Antibody Fv design against an HTH arsR-type domain-containing protein

Target sequence: MKKTASAFKAIGEPNRLKIVELLSSGEKCVCEIEAALDLPQNLVSHHLRVLREADLITVCCEAQWKHYSLNKKSINSLAKNLQNLTHKKCSNISPRKSCTL

Starting Fv, heavy and light variable domains: VH: DVQLQESGPSLVKPSQTLSLTCSVTGDPNEYDSPSWIRKFPGNRLEYMGYVDYRGKTFYNPSLKSRISITRDTSKNQYYLDLNSVTTEDTATYYCANNDFDYWGQGTLVTVSA VL: DIVLTQSPATLSVTPGNSVSLSCRASQSIDEFLHWYQQKSHESPRLLIKYATESVSGIPSRFSGSGSGTDFTLSINSVETEDFGMYFCQQLKTTPFTFGGGTKLEIK

Computed backbone of the complex, before any changes:
């Protein structure tokens, strides 16, 4: 519950959503993300940290460069949780009440 | 831990160039240079600028073309040059890392005839 | 340039009381604001990052709130070691400007 809400908060920011979209085409280094977002590196690094702490992206190092990728497992899990709310079958539901006022 | 230390002359004459060095030790895990900041008498802080990992500079427009920030990444040293100084440039000069959680001790530079 | 206006310029407080310091930005800076303490002859000390995030080694009596244009640093139960200058800094857009400061002094 708390982890799911934190993940939605992390994605719900325009720049962070744009990072997630950018990473959908494959892993990127911080420099590619900085160029695409037109943001200073410290702001990009802040956004990447928020996404990583929410377990939505992963980081690995190649020499002295960090590369970022979607955590597809975590993102798919989040999407499935949301879909499950709409796909649950109704059972033992109280009858609808008319609003006559 | 990251450590930053400013060094350079404490006295500079008007019209000369003020030149300072920021030496960084430890592993900051940061690719952009430290930022330069100065504090004037009267407790006013002014952001001066930095250079990014590509060599692109980001200077305070108030310093226009007087400022130059360069680096020697093999030495983890970053250089501030401020040209054509006046007594208004008398301040304590600091360098700080990218997220500003580590600052050097600062160095007082006095511009005086 | 984004202008940060800090108020009050000076705040006198008796130790043990709580205070709030204000920083107002000339345009939205989202959460991109740091708070600092600076005592005489010392370097700035980061207290709060990104408006609300705690910093390791900073007493829990310091907290930050706000976003957009209005930001507050709160000090719960001020201690004698807390007296000095307090600055805000925006990190949304270069140049990363500072506020004019608030002096916290003993009443």

The site on this bacterial protein is largely helical. At the start, heavy Tyr31 and heavy Tyr53 lie against target Trp65, while heavy Asp32 and heavy Asp52 sit near the like-charged target Glu34. The light chain covers target Pro40, Asn42, Leu43 and His46 and forms a salt bridge with target Arg49.

Below, binder residues are marked heavy or light, and unmarked residues belong to the target. Numbering is sequential along each chain. All structures and binding outcomes are computed, and none has been measured. Each mutant is built on and compared with the baseline, the best design so far.

1. Heavy Tyr31 to Leu with light Glu53 to Leu is a predicted setback. The changes remove the ring resting on Trp65 and the charge paired with Arg49. The mutant has no reliable modelled pose, so its contacts cannot show which loss matters.

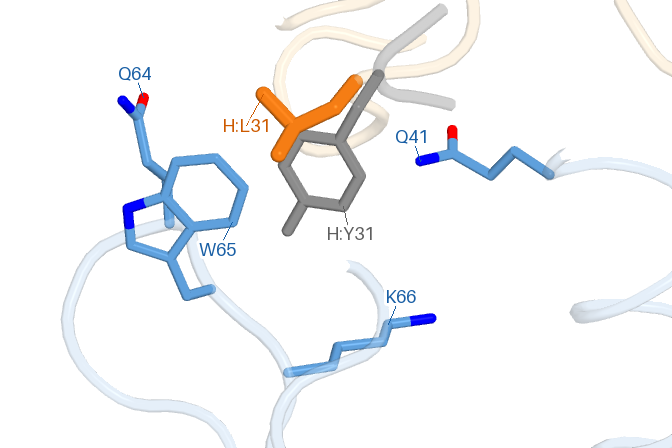
Heavy Tyr31 (gray) to Leu (orange), overlaid on the earlier pose, with target Gln41, Gln64 and Trp65 in blue. Only one of the repeated predictions is pictured each time, with dashes for its possible hydrogen bonds; some don't hold up in repeat predictions, and the text doesn't count them.

2. With heavy Tyr31 to Arg, predicted binding comes out stronger than for the baseline. Packing on Trp65 gives way to a salt bridge with Glu34 and a backbone hydrogen bond to Gln41. Heavy Asp32 no longer sits close to Glu34, and light Phe32 gains contact with His47. A positive charge probably suits this cluster of acidic side chains. The change is kept.

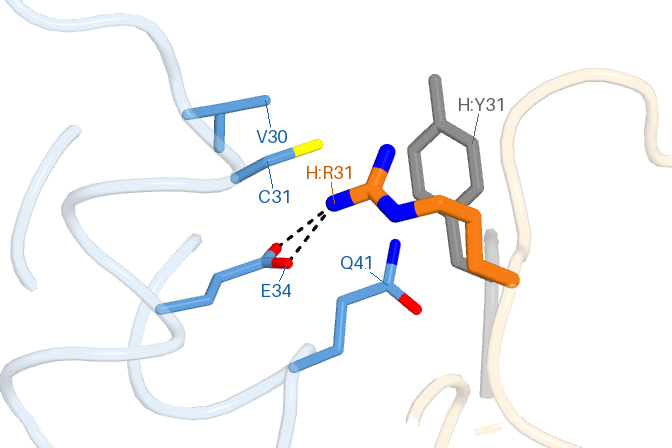
Heavy Tyr31 to Arg near Cys31, Glu34 and Gln41, with the old binder overlaid on the new pose.

3. The mutant with heavy Asn29 to Ser, heavy Asn98 to Ser, light Phe32 to Leu and light Lys92 to Gln is predicted to outbind the baseline by a wide margin. Heavy Ser29 turns a glancing contact with Gln41 into a hydrogen bond, and heavy Ser98 bonds to Asn42 where the backbone did before. Light Leu32 keeps His47 but trades Leu43 and His46 for Glu13. Light Gln92 hydrogen-bonds to Glu13, which the lysine only grazed, and through its backbone to Asn15. The new polar contacts plausibly help, though no single change can be credited. All four are kept.

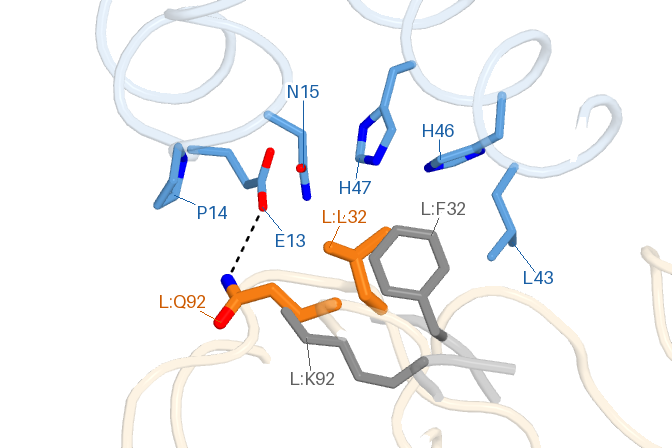
Light Phe32 to Leu and light Lys92 to Gln, with Glu13, Asn15, Leu43, His46 and His47.

4. Following light Asp30 to Leu, computed affinity decreases sharply. Both side chains rest against Glu13, but light Gln92 loses its hydrogen bond to that residue. A branched hydrocarbon may disturb this polar patch.

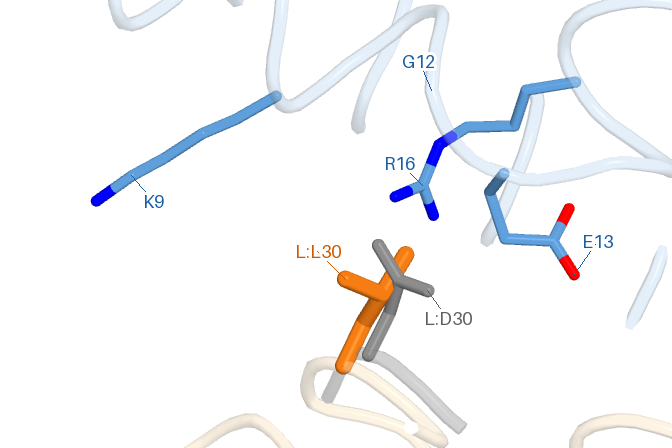
Light Asp30 to Leu, with Lys9, Glu13 and Arg16.

5. Changing heavy Glu30 to Pro, light Ser54 to Arg, light Gln92 to Lys and light Thr94 to Leu greatly weakens predicted binding. Light Lys92 gives up the bonds to Glu13 and Asn15, and heavy Ser98 loses its bond to Asn42. Light Leu94 gains packing on Pro40, heavy Pro30 only brushes Gln64, and light residue 54 stays out of steady contact. The lost hydrogen bonds are a likely cause.

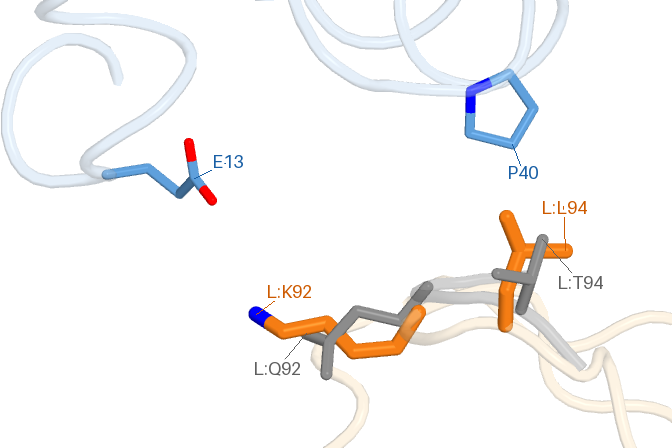
Light Gln92 to Lys and light Thr94 to Leu near Glu13 and Pro40, with the old binder overlaid on the new pose.

6. With heavy Arg31 to Ser, light Glu31 to Gln, light Leu91 to Val and light Phe96 to Trp, the binder's hold is expected to loosen greatly. The first two changes remove salt bridges to Glu34 and Arg16, respectively, and the light-chain hydrogen bond to His46 also goes. The shorter light Val91 hardly reaches Leu43, and light Trp96 keeps Pro40 but loses Leu39 and Leu43. Charge pairing and hydrophobic fit suffer together, so their effects cannot be separated.

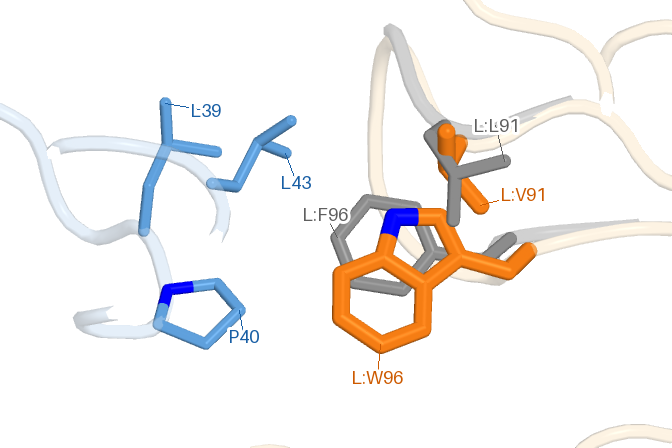
Light Phe96 to Trp and light Leu91 to Val, with Leu39, Pro40 and Leu43.

7. Heavy Ser29 to Glu with heavy Arg54 to Val is a large predicted setback. The serine's hydrogen bond to Gln41 disappears, as do the arginine's packing on Ala35 and its bond to that residue's backbone. Neither replacement makes steady contact. Both also make the binder more negative, which may be unfavorable near Glu34 and Asp38.

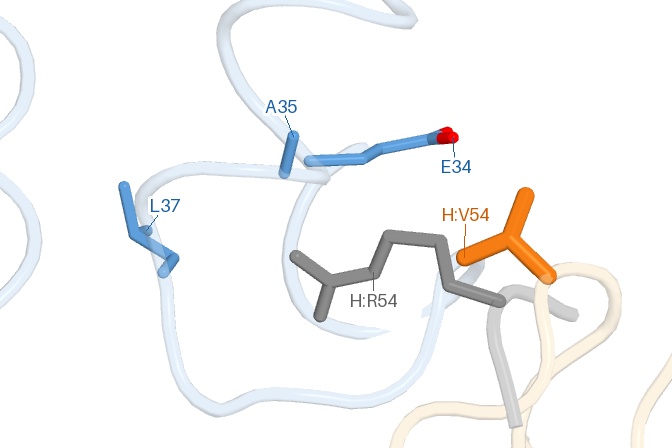
Heavy Arg54 to Val, with Glu34, Ala35 and Leu37.

8. With heavy Asp32 to Leu and heavy Lys56 to His, modelled binding comes out about equal to the baseline. Faint contacts with Gln41 and Asn42 vanish, along with the lysine's salt bridge to Asp38. Gains elsewhere may compensate, including heavy Tyr50 against Leu39 and a hydrogen bond from heavy Tyr53 to Glu34. Neither change is kept.

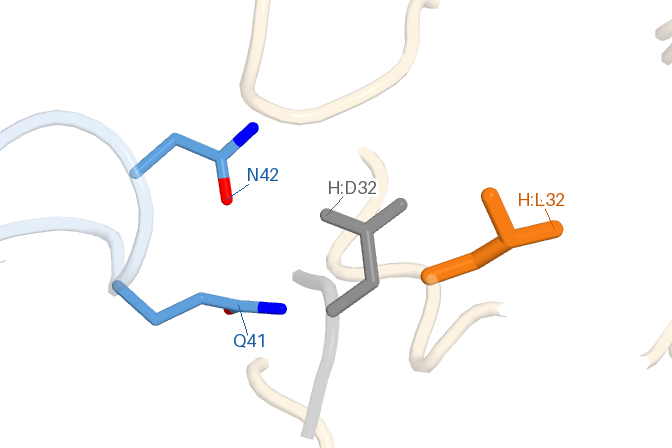
Heavy Asp32 to Leu, with Gln41 and Asn42.

9. The mutant with heavy Ser29 to Tyr is predicted to fall far short of the baseline. The ring lies against Gln64, the hydrogen bond to Gln41 is lost, and the pose shifts. Heavy Arg31 gains contacts, but heavy Ser98 loses its bond to Asn42 and heavy Asp99 its packing there. The position seems to suit a small side chain.

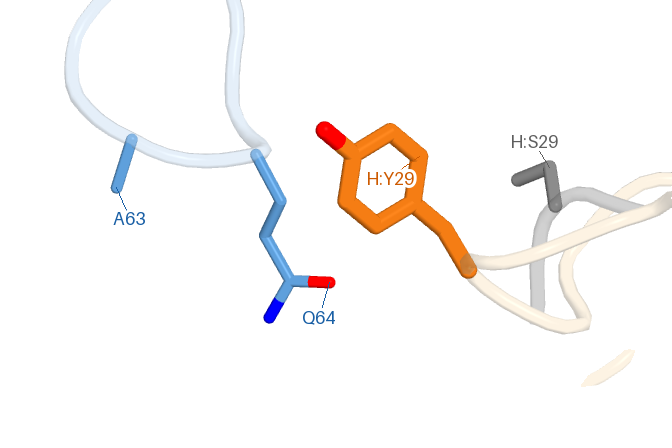
Heavy Ser29 to Tyr near Ala63 and Gln64, with the old binder overlaid on the new pose.

10. Following heavy Ser98 to Asn and light Asp30 to Ser, computed affinity increases. The restored heavy Asn98 rests on Pro40 in place of the serine's bond to Asn42. Light Ser30 still touches Glu13 but carries no charge, which probably eases repulsion. Heavy Arg54 also gains a salt bridge to Asp38, and heavy Asp32 a bond to the Gln41 backbone. Either change could be responsible, and both are kept.

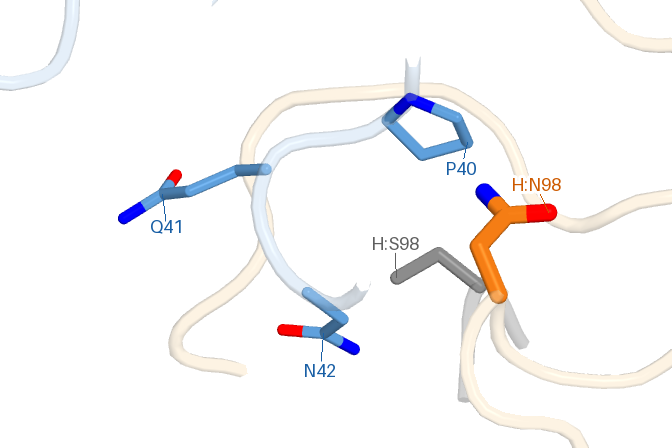
Heavy Ser98 to Asn, with Pro40, Gln41 and Asn42.

11. Changing heavy Tyr53 to Phe, heavy Asn97 to Leu, heavy Asn98 to Ile and light Tyr50 to Leu greatly weakens predicted binding. Lacking a hydroxyl, heavy Phe53 cannot bond to the Cys31 backbone, and it only skims Glu34. Heavy Leu97 loses a faint contact with Asn42, heavy Ile98 loses Pro40, and light Leu50 keeps His46 but not Leu43. These more hydrophobic side chains appear to fit less well.

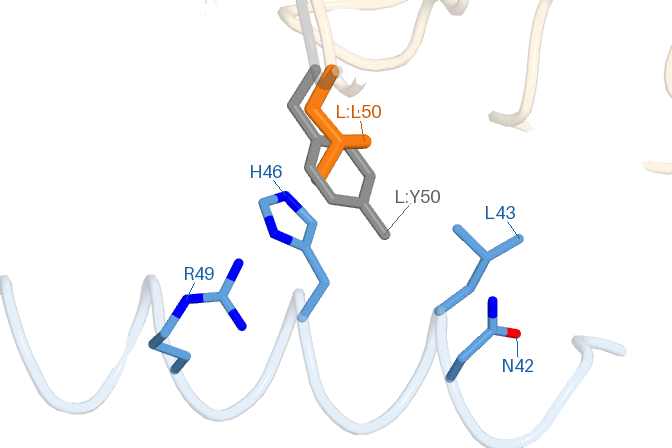
Light Tyr50 to Leu, with Asn42, Leu43, His46 and Arg49.

12. With heavy Asn97 to Trp, light Ser30 to Glu, light Leu32 to Pro and light Phe96 to Leu, the binder's hold is expected to loosen greatly. The pose shifts, and neither heavy Trp97 nor light Leu96 makes steady contact. Light Pro32 trades Glu13 and His47 for Leu43, while light Glu30 puts a negative charge back against Glu13. Repulsion, a constrained loop and lost aromatic packing could each contribute.

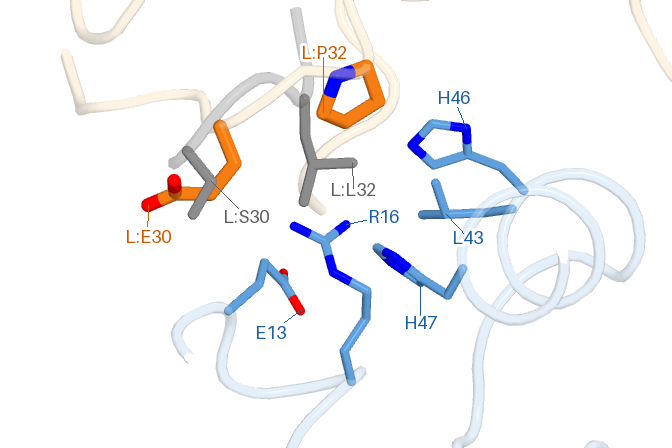
Light Leu32 to Pro and light Ser30 to Glu, with Glu13, Arg16, Leu43 and His47.

13. Heavy Phe58 to His with light Phe96 to Leu is a predicted setback. Heavy His58 replaces packing on Asp38 with a hydrogen bond, but heavy Arg54 and heavy Lys56 lose their salt bridges to it. Light Leu96 only grazes Pro40, whereas the ring covered Leu39, Pro40 and Leu43. The new bond apparently does not make up for these losses.

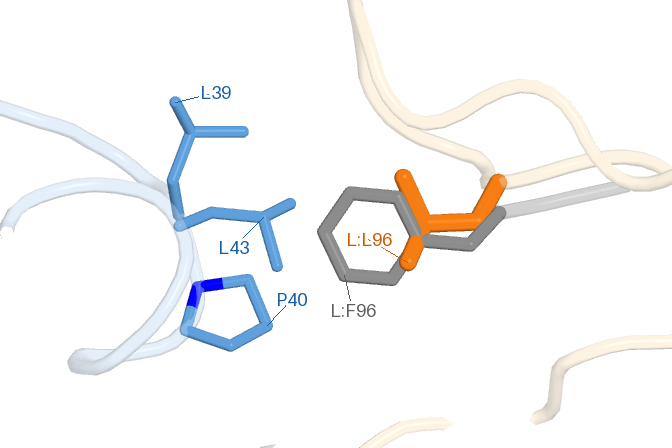
Light Phe96 to Leu, with Leu39, Pro40 and Leu43.

14. With heavy Phe58 to Leu, light Leu32 to Tyr, light Tyr50 to Thr and light Leu91 to Gly, predicted binding comes out far weaker than for the baseline. The replaced residues touched Asp38, Glu13, Leu43, His46 and His47. Shrinking light residues 50 and 91 may uncover Leu43, but the mutant's pose is too uncertain to confirm this.

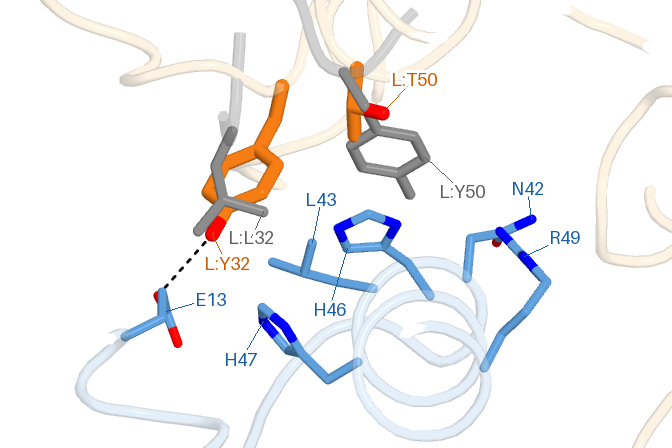
Light Leu32 to Tyr and light Tyr50 to Thr, with Glu13, Leu43, His46 and His47.

15. The mutant with heavy Glu30 to Ala is predicted to roughly match the baseline. In this baseline the glutamate lies against Asn42 and hydrogen-bonds to it, whereas alanine makes no steady contact. The contacts do not explain why that loss costs so little. The change is not kept.

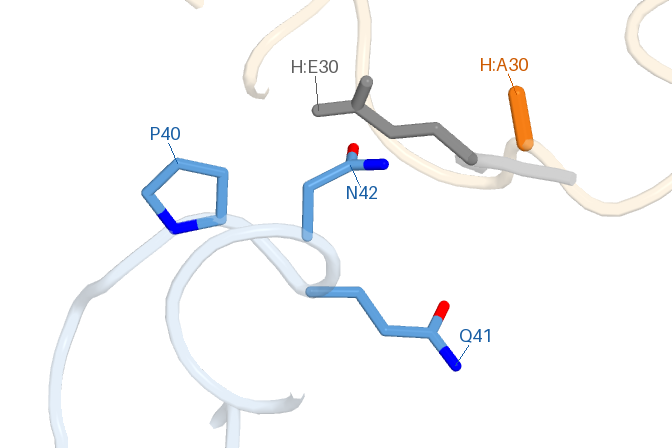
Heavy Glu30 to Ala, with Pro40, Gln41 and Asn42.

The best design overall is mutant 10: VH: DVQLQESGPSLVKPSQTLSLTCSVTGDPSERDSPSWIRKFPGNRLEYMGYVDYRGKTFYNPSLKSRISITRDTSKNQYYLDLNSVTTEDTATYYCANNDFDYWGQGTLVTVSA VL: DIVLTQSPATLSVTPGNSVSLSCRASQSISELLHWYQQKSHESPRLLIKYATESVSGIPSRFSGSGSGTDFTLSINSVETEDFGMYFCQQLQTTPFTFGGGTKLEIK

It differs from the start by heavy Asn29 to Ser, heavy Tyr31 to Arg, light Asp30 to Ser, light Phe32 to Leu and light Lys92 to Gln. Its interface is modelled with confidence, and its predicted binding is far stronger than that of the starting Fv.

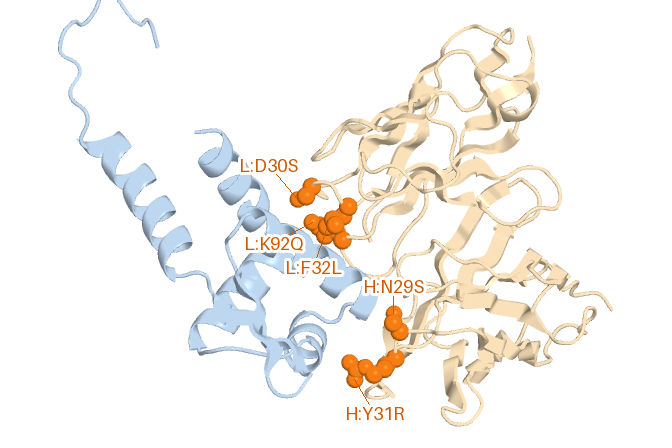
The final complex, with the target pale blue, the binder pale orange and side chains that differ from the start as orange spheres.

Against this target, the predictions favor a hydrophobic center ringed by matched polar groups. Light Phe96, light Leu91, light Tyr50 and heavy Tyr50 cover the patch formed by Leu39, Pro40 and Leu43. Around it, acidic light Glu31 and light Glu53 pair with Arg16 and Arg49, and basic heavy Arg54 and heavy Lys56 pair with Asp38, although the lysine appears replaceable. The hydroxyl of heavy Tyr53 reaches the Cys31 backbone. Glu13 seems best met by neutral residues, namely a hydrogen-bonding light Gln92, a small light Ser30 and an aliphatic light Leu32. Most of these preferences are inferred from combined changes.

The predictions also favor a small polar residue at heavy 29 and arginine over tyrosine at heavy 31, though neither is among the final model's main contacts. They most clearly disfavor tyrosine at heavy 29 and leucine at light 30, each tested alone. With less certainty, they argue against replacing light Phe96, shortening the side chains over Leu43 and stripping polar groups from several rim contacts at once.